# Nanobody variants against a CopG family transcriptional regulator

The target was a CopG family transcriptional regulator from Halobacteria.

Target sequence: MSSSPQTETYEVTLTRDEQWVAHHVLSNRFDEALDDDETPPEWVLESLEAIEADAETRLTGSQADRLYTALTAYVDRDDAPDGDVVHGSAALETLEGVREA

Starting nanobody, numbered sequentially along the chain: QVQLVESGGGMVQPGGSLRLSCAASGFTFSVHAMSWVRRAPGKGPEWVSTIFGVGQWTSYADSVKGRFTISRDNAKNTLYLQMNSLKPEDTALYYCARDSGGTFDRPLAHWGQGTQVTVSS

Predicted structure:
């Protein structure tokens, strides 16, 4: 995985509000793994680091796919805050462009 | 359980400075975005600043840019807000919040009890 052509990174341009929702989703996945007595998935920490970078956000195709899946699950929750649904859905549109590339 | 405890508030004259702290426990502090939110008397909550988990990216409300600095010490599970050039309009109850970015729709379970800042002559 780390040595294949699929380790190429793609620029993902997220607004500040979109970054917050993506970060929230990733942070919760980290906590959920620990709550289940599991090692948090490495892709979660890697994606958090990518989103927190001072420079442009760059994700691998695999990271973008996994984040897309996690964000979709989040915005579909009955208890997701309205602001998070709006910004999370916008982030999904941005990620969809990367996934199709 | 998630616990957030704010401290460092007080009374200060206009132009003065204060440093707020937030002690965090019950979760993995280093991977969560942390925010300061304030509530002035008779007003709803106002987002002040956010810092991402590793501490590399910060964002501020326009009303505090250049005067306030958010920071964190992940080894001590502590969030900070350095407030300089304080104005009477900064008077508010200041809350530490987990994952509360630019929204305040989230349950209060992720907010502390607040620390009072009063800026007055």
């Amino acid at each position: 995985m780390s040595s294949s052509p699929q380790t190429e990174t793609y620029e993902v341009t997220l607004t500040r509000d979109e970054q917050w929702v993506a970060h929230h989703v990733l942070s919760n996945r980290f906590d959920e793994a620990l709550d289940d007595d599991e090692t948090p998935p490495e892709w979660v920490l890697e994606s958090l680091e990518a989103i927190e970078a001072d420079a442009e956000t760059r994700l691998t195709g695999s990271q973008a796919d996994r984040l897309y899946t996690a964000l979709t699950a989040y915005v579909d929750r009955d208890d997701a805050p309205d602001g998070d649904v709006v910004h999370g859905s916008a982030a999904l549109e941005t990620l969809e462009g990367v996934r199709e590339a | 359980q998630v616990q957030l405890v704010e401290s460092g508030g007080g009374m200060v004259q206009p132009g003065g400075s204060l440093r707020l702290s937030c002690a965090a426990s019950g979760f993995t502090f280093s991977v969560h975005a942390m925010s300061w939110v304030r509530r002035a008397p008779g007003k709803g909550p106002e987002w002040v600043s956010t810092i991402f988990g590793v501490g590399q990216w910060t964002s501020y409300a326009d009303s505090v840019k250049g005067r306030f600095t958010i920071s964190r010490d992940n080894a001590k599970n502590t969030l900070y807000l350095q407030m300089n050039s304080l104005k009477p309009e900064d008077t508010a109850l200041y809350y530490c919040a987990r994952d509360s970015g630019g929204t305040f729709d989230r349950p209060l379970a992720h907010w502390g009890q607040g620390t009072q800042v009063t800026v007055s002559s």

All structures and binding effects described here were inferred by computation rather than measured.

## CDR1 and the CDR2 turn

Step 1 assessed V31A in CDR1, and its predicted binding was weaker than that of the starting design. V31 had rested against target F30 and hydrogen-bonded through its backbone to target S27. Alanine offers less nonpolar surface, but the variant could not be placed reliably, leaving the cause uncertain. Valine was retained.

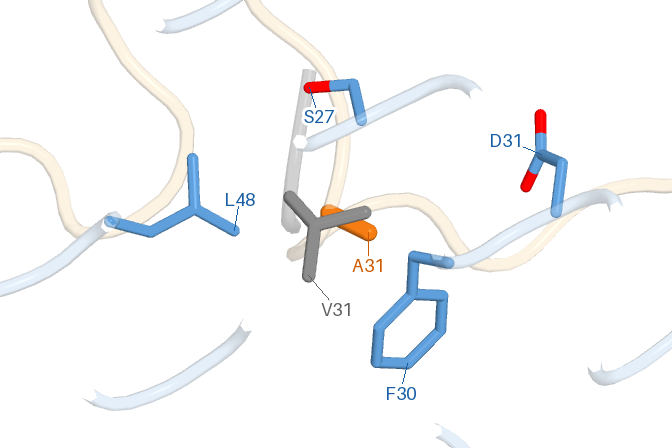
V31A near target S27, F30, D31 and L48, with the old side chain in gray, the new in orange and target residues in blue. Each close-up shows one of several predicted models, with close polar atoms joined by dashes; the text follows the consensus of the predictions, so the two can differ.

With A33D in step 2, the modelled complex weakened. This CDR1 alanine had only grazed target H23, and the variant yielded no dependable binding geometry. A larger, charged side chain may have been hard to accommodate, and alanine stayed.

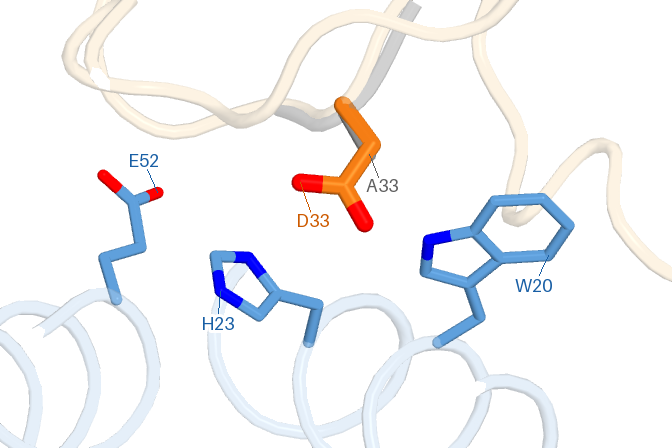
A33D with target W20, H23 and E52.

In the Q56K variant of step 3, predicted binding was far stronger than in the starting design. In CDR2, Q56 had merely brushed target E52 and D54, whereas K56 lay against E52 and formed a backbone hydrogen bond to it. Binder G53 and G55 gained backbone hydrogen bonds to target H23 and E52, respectively, and binder V54 met target E49, although target D31 lost its packing with binder H32 and its salt bridge with binder R98. A positive charge plausibly helped seat the turn on this acidic patch. Q56K was carried forward.

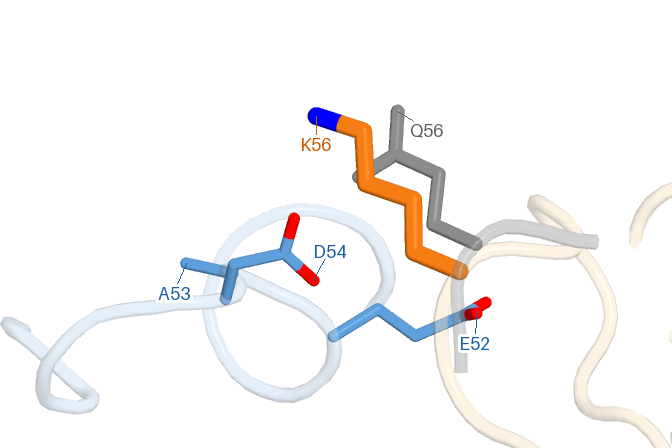
Q56K with target E52, A53 and D54.

## CDR3 and the CDR2 contact surface

For the L108D variant in step 4, the interface was predicted to bind better. L108 in CDR3 had made no persistent target contact, while D108 lightly touched target H24 and N28. Binder D105 gained packing against target P81, and binder T103 lost it against target G83. A polar residue probably suited this polar margin better than leucine, and L108D was kept.

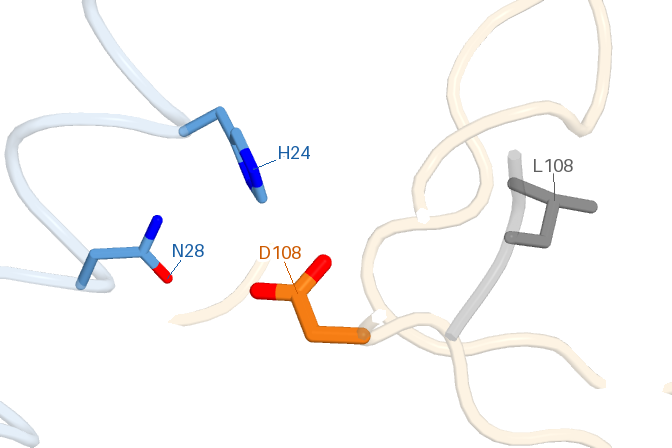
L108D with target H24 and N28, the old binder superimposed on the new pose.

Step 5 examined G102P in CDR3, whose computed binding was on par with that of the best design so far. Proline settled against target W20, which glycine had only skimmed. Binder R106 also gained a hydrogen bond to the W20 backbone, and binder P107 reached target P81. The added contacts brought no clear benefit, and glycine remained.

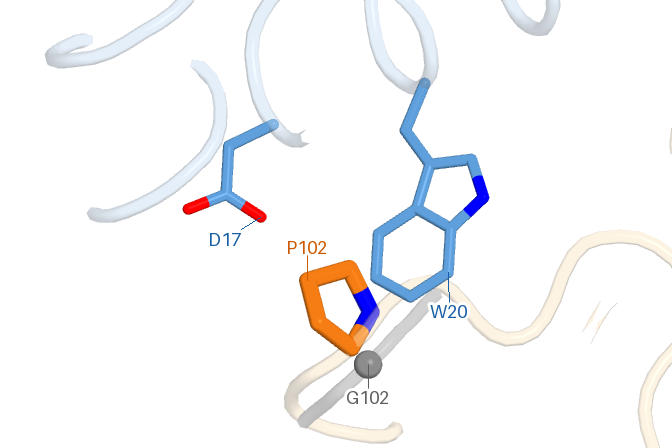
G102P with target D17 and W20.

Owing to V54T in step 6, the predicted complex weakened. The new CDR2 hydroxyl added a hydrogen bond to target E52, but valine's packing against target E49 disappeared. Binder V31 also lost its bond to target S27 and its packing with L48, and binder G53 its bond to target H23. These losses may have outweighed the gain, and valine was kept.

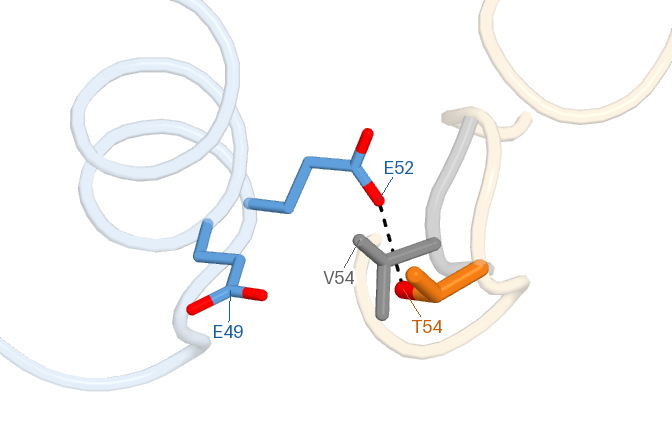
V54T with target E49 and E52.

In the F52N variant of step 7, modelled binding was far weaker than in the best design so far. F52 in CDR2 had nestled among target Q19, W20, H23, I51 and E52. Asparagine no longer reached Q19 or I51, and binder V31 and W47 also lost contacts. A short, polar side chain apparently filled the site poorly, and it was not adopted.

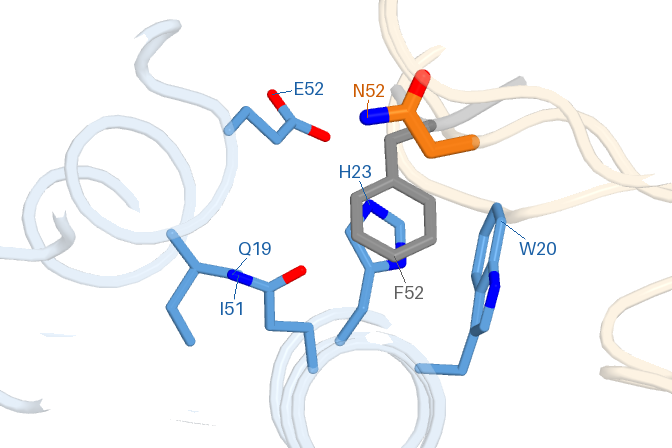
F52N with target Q19, W20, H23, I51 and E52.

For F52Y in step 8, the interface was expected to bind far worse. Tyrosine preserved the ring yet also lost target Q19 and I51. Nearby, binder G53 lost its bond to target H23, and binder V54 its packing against target E49 and E52. The site may not have accommodated the added hydroxyl, and phenylalanine stayed.

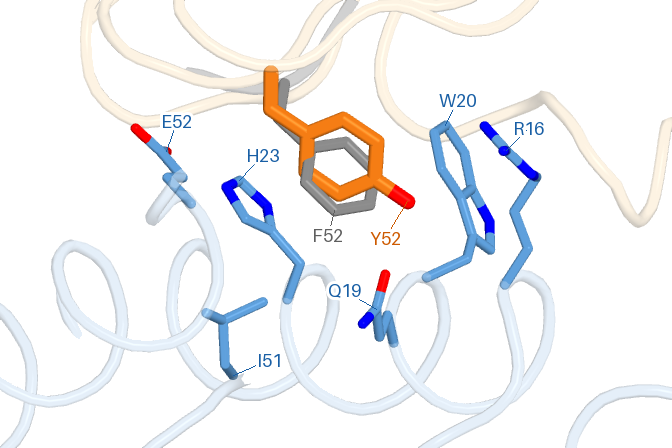
F52Y with target R16, Q19, W20, H23, I51 and E52.

Step 9 assessed S100P in CDR3, and its predicted binding was stronger than that of the best design so far. Neither residue made lasting contact with the target, but neighbouring binder D99 gained hydrogen bonds to target W20 and H24. Proline restricts the backbone and may have held the loop in a shape that presented D99. S100P joined Q56K and L108D.

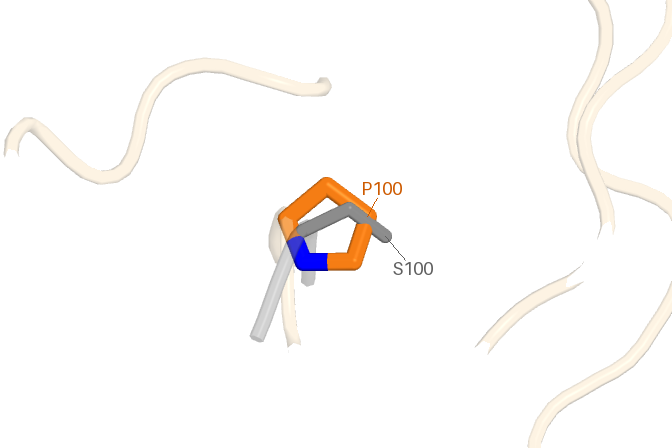
S100P, with no target residue close enough to be drawn.

## The rim of the interface

With T28R in step 10, the modelled complex weakened greatly. Both residues at this CDR1 position leaned on target F30. Binder R106 gained contacts with target H24, Y74 and P81, but binder V31 and D99 lost hydrogen bonds to target S27 and W20, respectively, and binder D105 left P81. The long, charged side chain may have shifted the binder's seating. Threonine was retained.

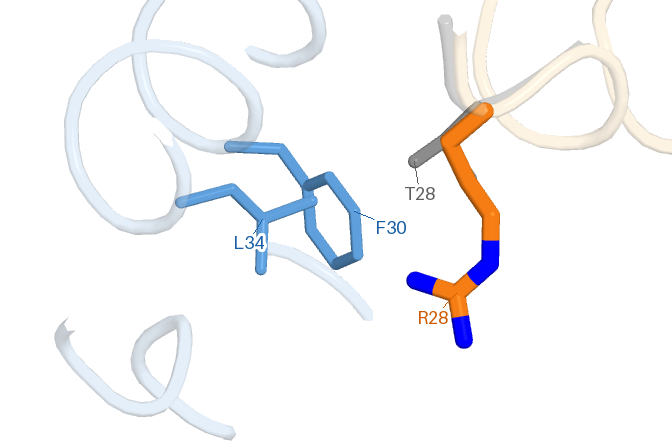
T28R with target F30 and L34.

In the D105R variant of step 11, the predicted association was far weaker than in the best design so far. D105 in CDR3 had rested on target P81, whereas arginine found no stable partner. Binder F52 lost target I51 and binder T58 lost its backbone bond to target R16, although binder W57 gained packing with target Q19. Either bulk or reversed charge could have been responsible, and aspartate stayed.

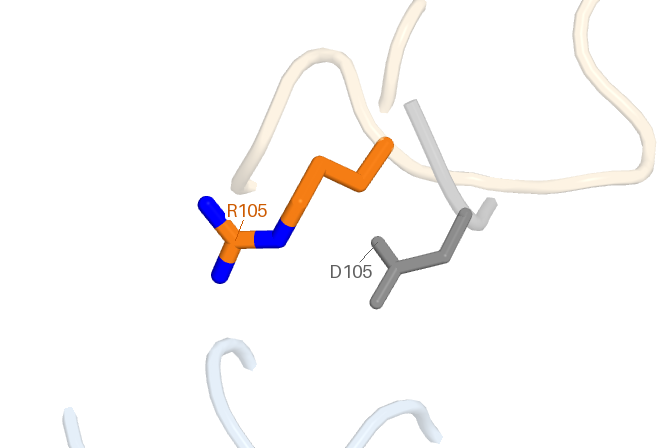
D105R, with the old binder superimposed on the new pose and no target residue near enough to be drawn.

For D108K in step 12, the interface was computed to bind about as well as before. In the best design so far, D108 now hydrogen-bonded to target N28. Lysine only brushed target N28 and E32, while binder R106 gained packing against target W20. Neither the hydrogen bond nor the negative charge appeared essential, but D108 remained.

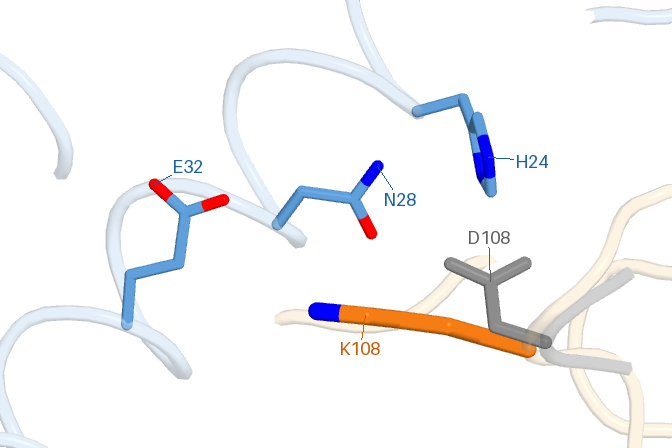
D108K with target H24, N28 and E32.

## The loops around target W20, N28 and E52

Step 13 examined F52M, whose predicted binding roughly matched that of the best design so far. Unlike asparagine and tyrosine, methionine preserved packing with target Q19, W20, H23, I51 and E52. Binder K56 and W57 also gained packing against target E52 and W20, respectively. This suggested that nonpolar fit mattered more than aromaticity. Phenylalanine was kept.

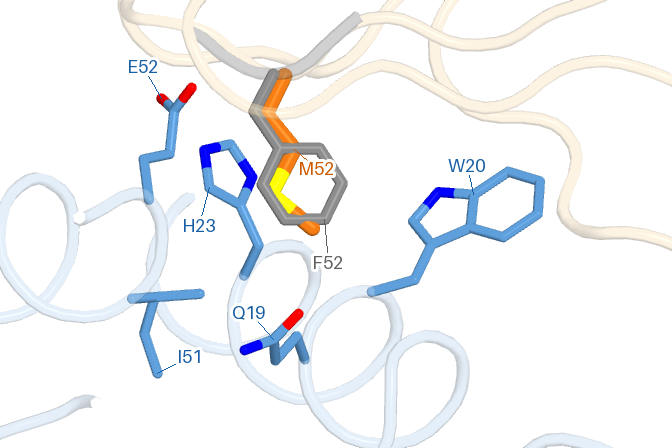
F52M with target Q19, W20, H23, I51 and E52.

Owing to G101P in step 14, the computed complex weakened sharply. Both residues at this CDR3 position only grazed target W20, so local contacts did not explain the result. In CDR2, G53 lost its backbone bond to target H23, and K56 and W57 lost theirs to target E52. Glycine, which was retained, may have allowed a loop shape inaccessible to proline.

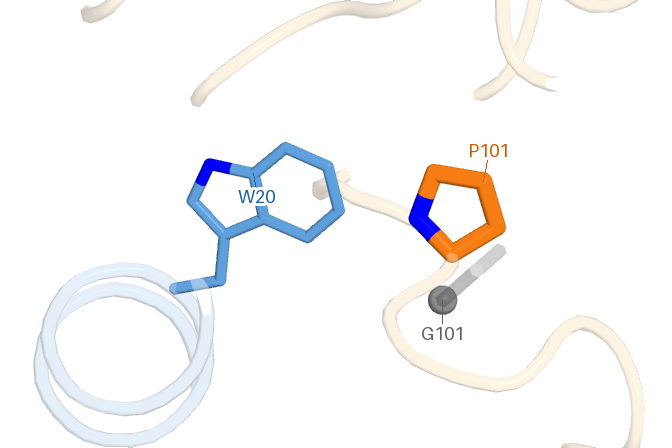
G101P with target W20.

In the D108H variant of step 15, predicted binding was about as strong as in the best design so far. Histidine replaced the hydrogen bond to target N28 with a glancing contact, and binder R106 again gained packing with target W20. The position seemed tolerant of varied polar residues, and aspartate stayed.

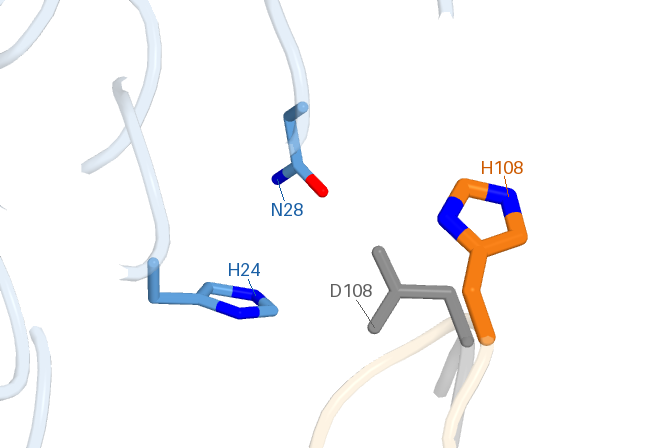
D108H with target H24 and N28.

For W57Q in step 16, the interface was predicted to bind worse. W57 in CDR2 had lain against target R16 and E52, with a hydrogen bond to target Q19 and a backbone bond to E52. Glutamine instead bonded to the backbone of target I51 and A53, while binder F52, K56 and D99 lost contacts. The broad indole probably supported the surrounding interface, and tryptophan was retained.

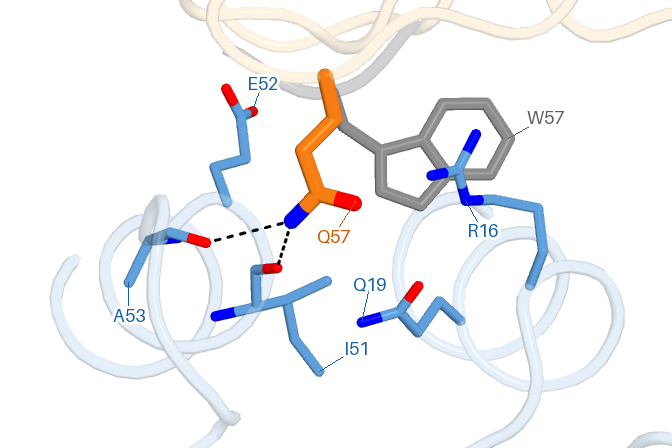
W57Q with target R16, Q19, I51, E52 and A53.

Step 17 assessed V54T again, now alongside S100P, and its modelled binding was on par with that of the best design so far. Threonine kept valine's contacts with target E52 and added a hydrogen bond, but binder G55, K56 and W57 lost their backbone bonds to that residue. Here valine had no packing with target E49 to lose, which may explain the difference from step 6. The mutation was not adopted.

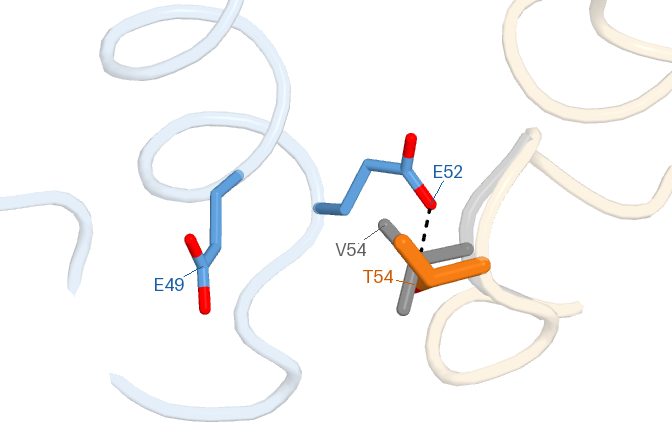
V54T beside target E49 and E52.

## The whole interface

The best design overall carried Q56K, L108D and S100P. Its interface was modelled with confidence, and its predicted binding was far stronger than that of the starting design.

Final sequence: QVQLVESGGGMVQPGGSLRLSCAASGFTFSVHAMSWVRRAPGKGPEWVSTIFGVGKWTSYADSVKGRFTISRDNAKNTLYLQMNSLKPEDTALYYCARDPGGTFDRPDAHWGQGTQVTVSS

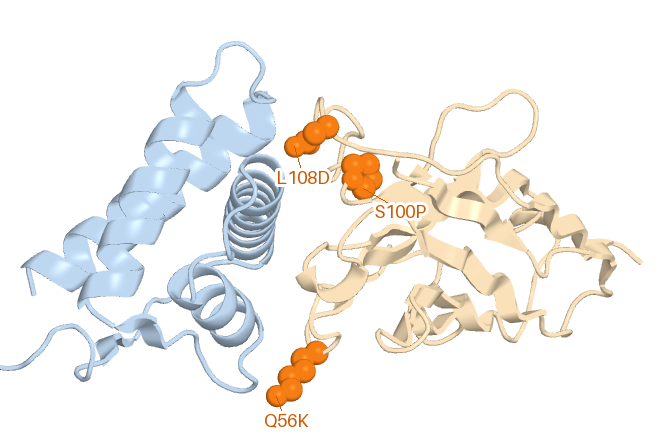
The final complex, with the target in pale blue, the binder in pale orange and the side chains changed by Q56K, S100P and L108D as orange spheres.

The predictions favored a binder whose CDR2 placed a nonpolar side chain at position 52, phenylalanine or methionine, against the target surface around W20, H23 and I51. They also favored a turn at binder positions 53 to 57 that offered backbone hydrogen bonds to target E52, with lysine at 56 and tryptophan at 57. In CDR1, T28 and V31 covered target F30 and alanine was preferred to aspartate at 33. Binder H32 and R98 engaged target D31, while framework W47 and T50 met target W20.

In CDR3, the predictions favored proline at 100, glycine at 101, aspartate at 105 and a polar residue at 108, with binder D99 bonding to target W20 and H24 and binder R106 pairing with target D84. They disfavored asparagine or tyrosine at binder position 52, arginine at 28 or 105, alanine at 31, glutamine at 57 and proline at 101. Threonine at 54 was neutral at best, so an added hydrogen bond was no guarantee of stronger predicted binding when other contacts were lost.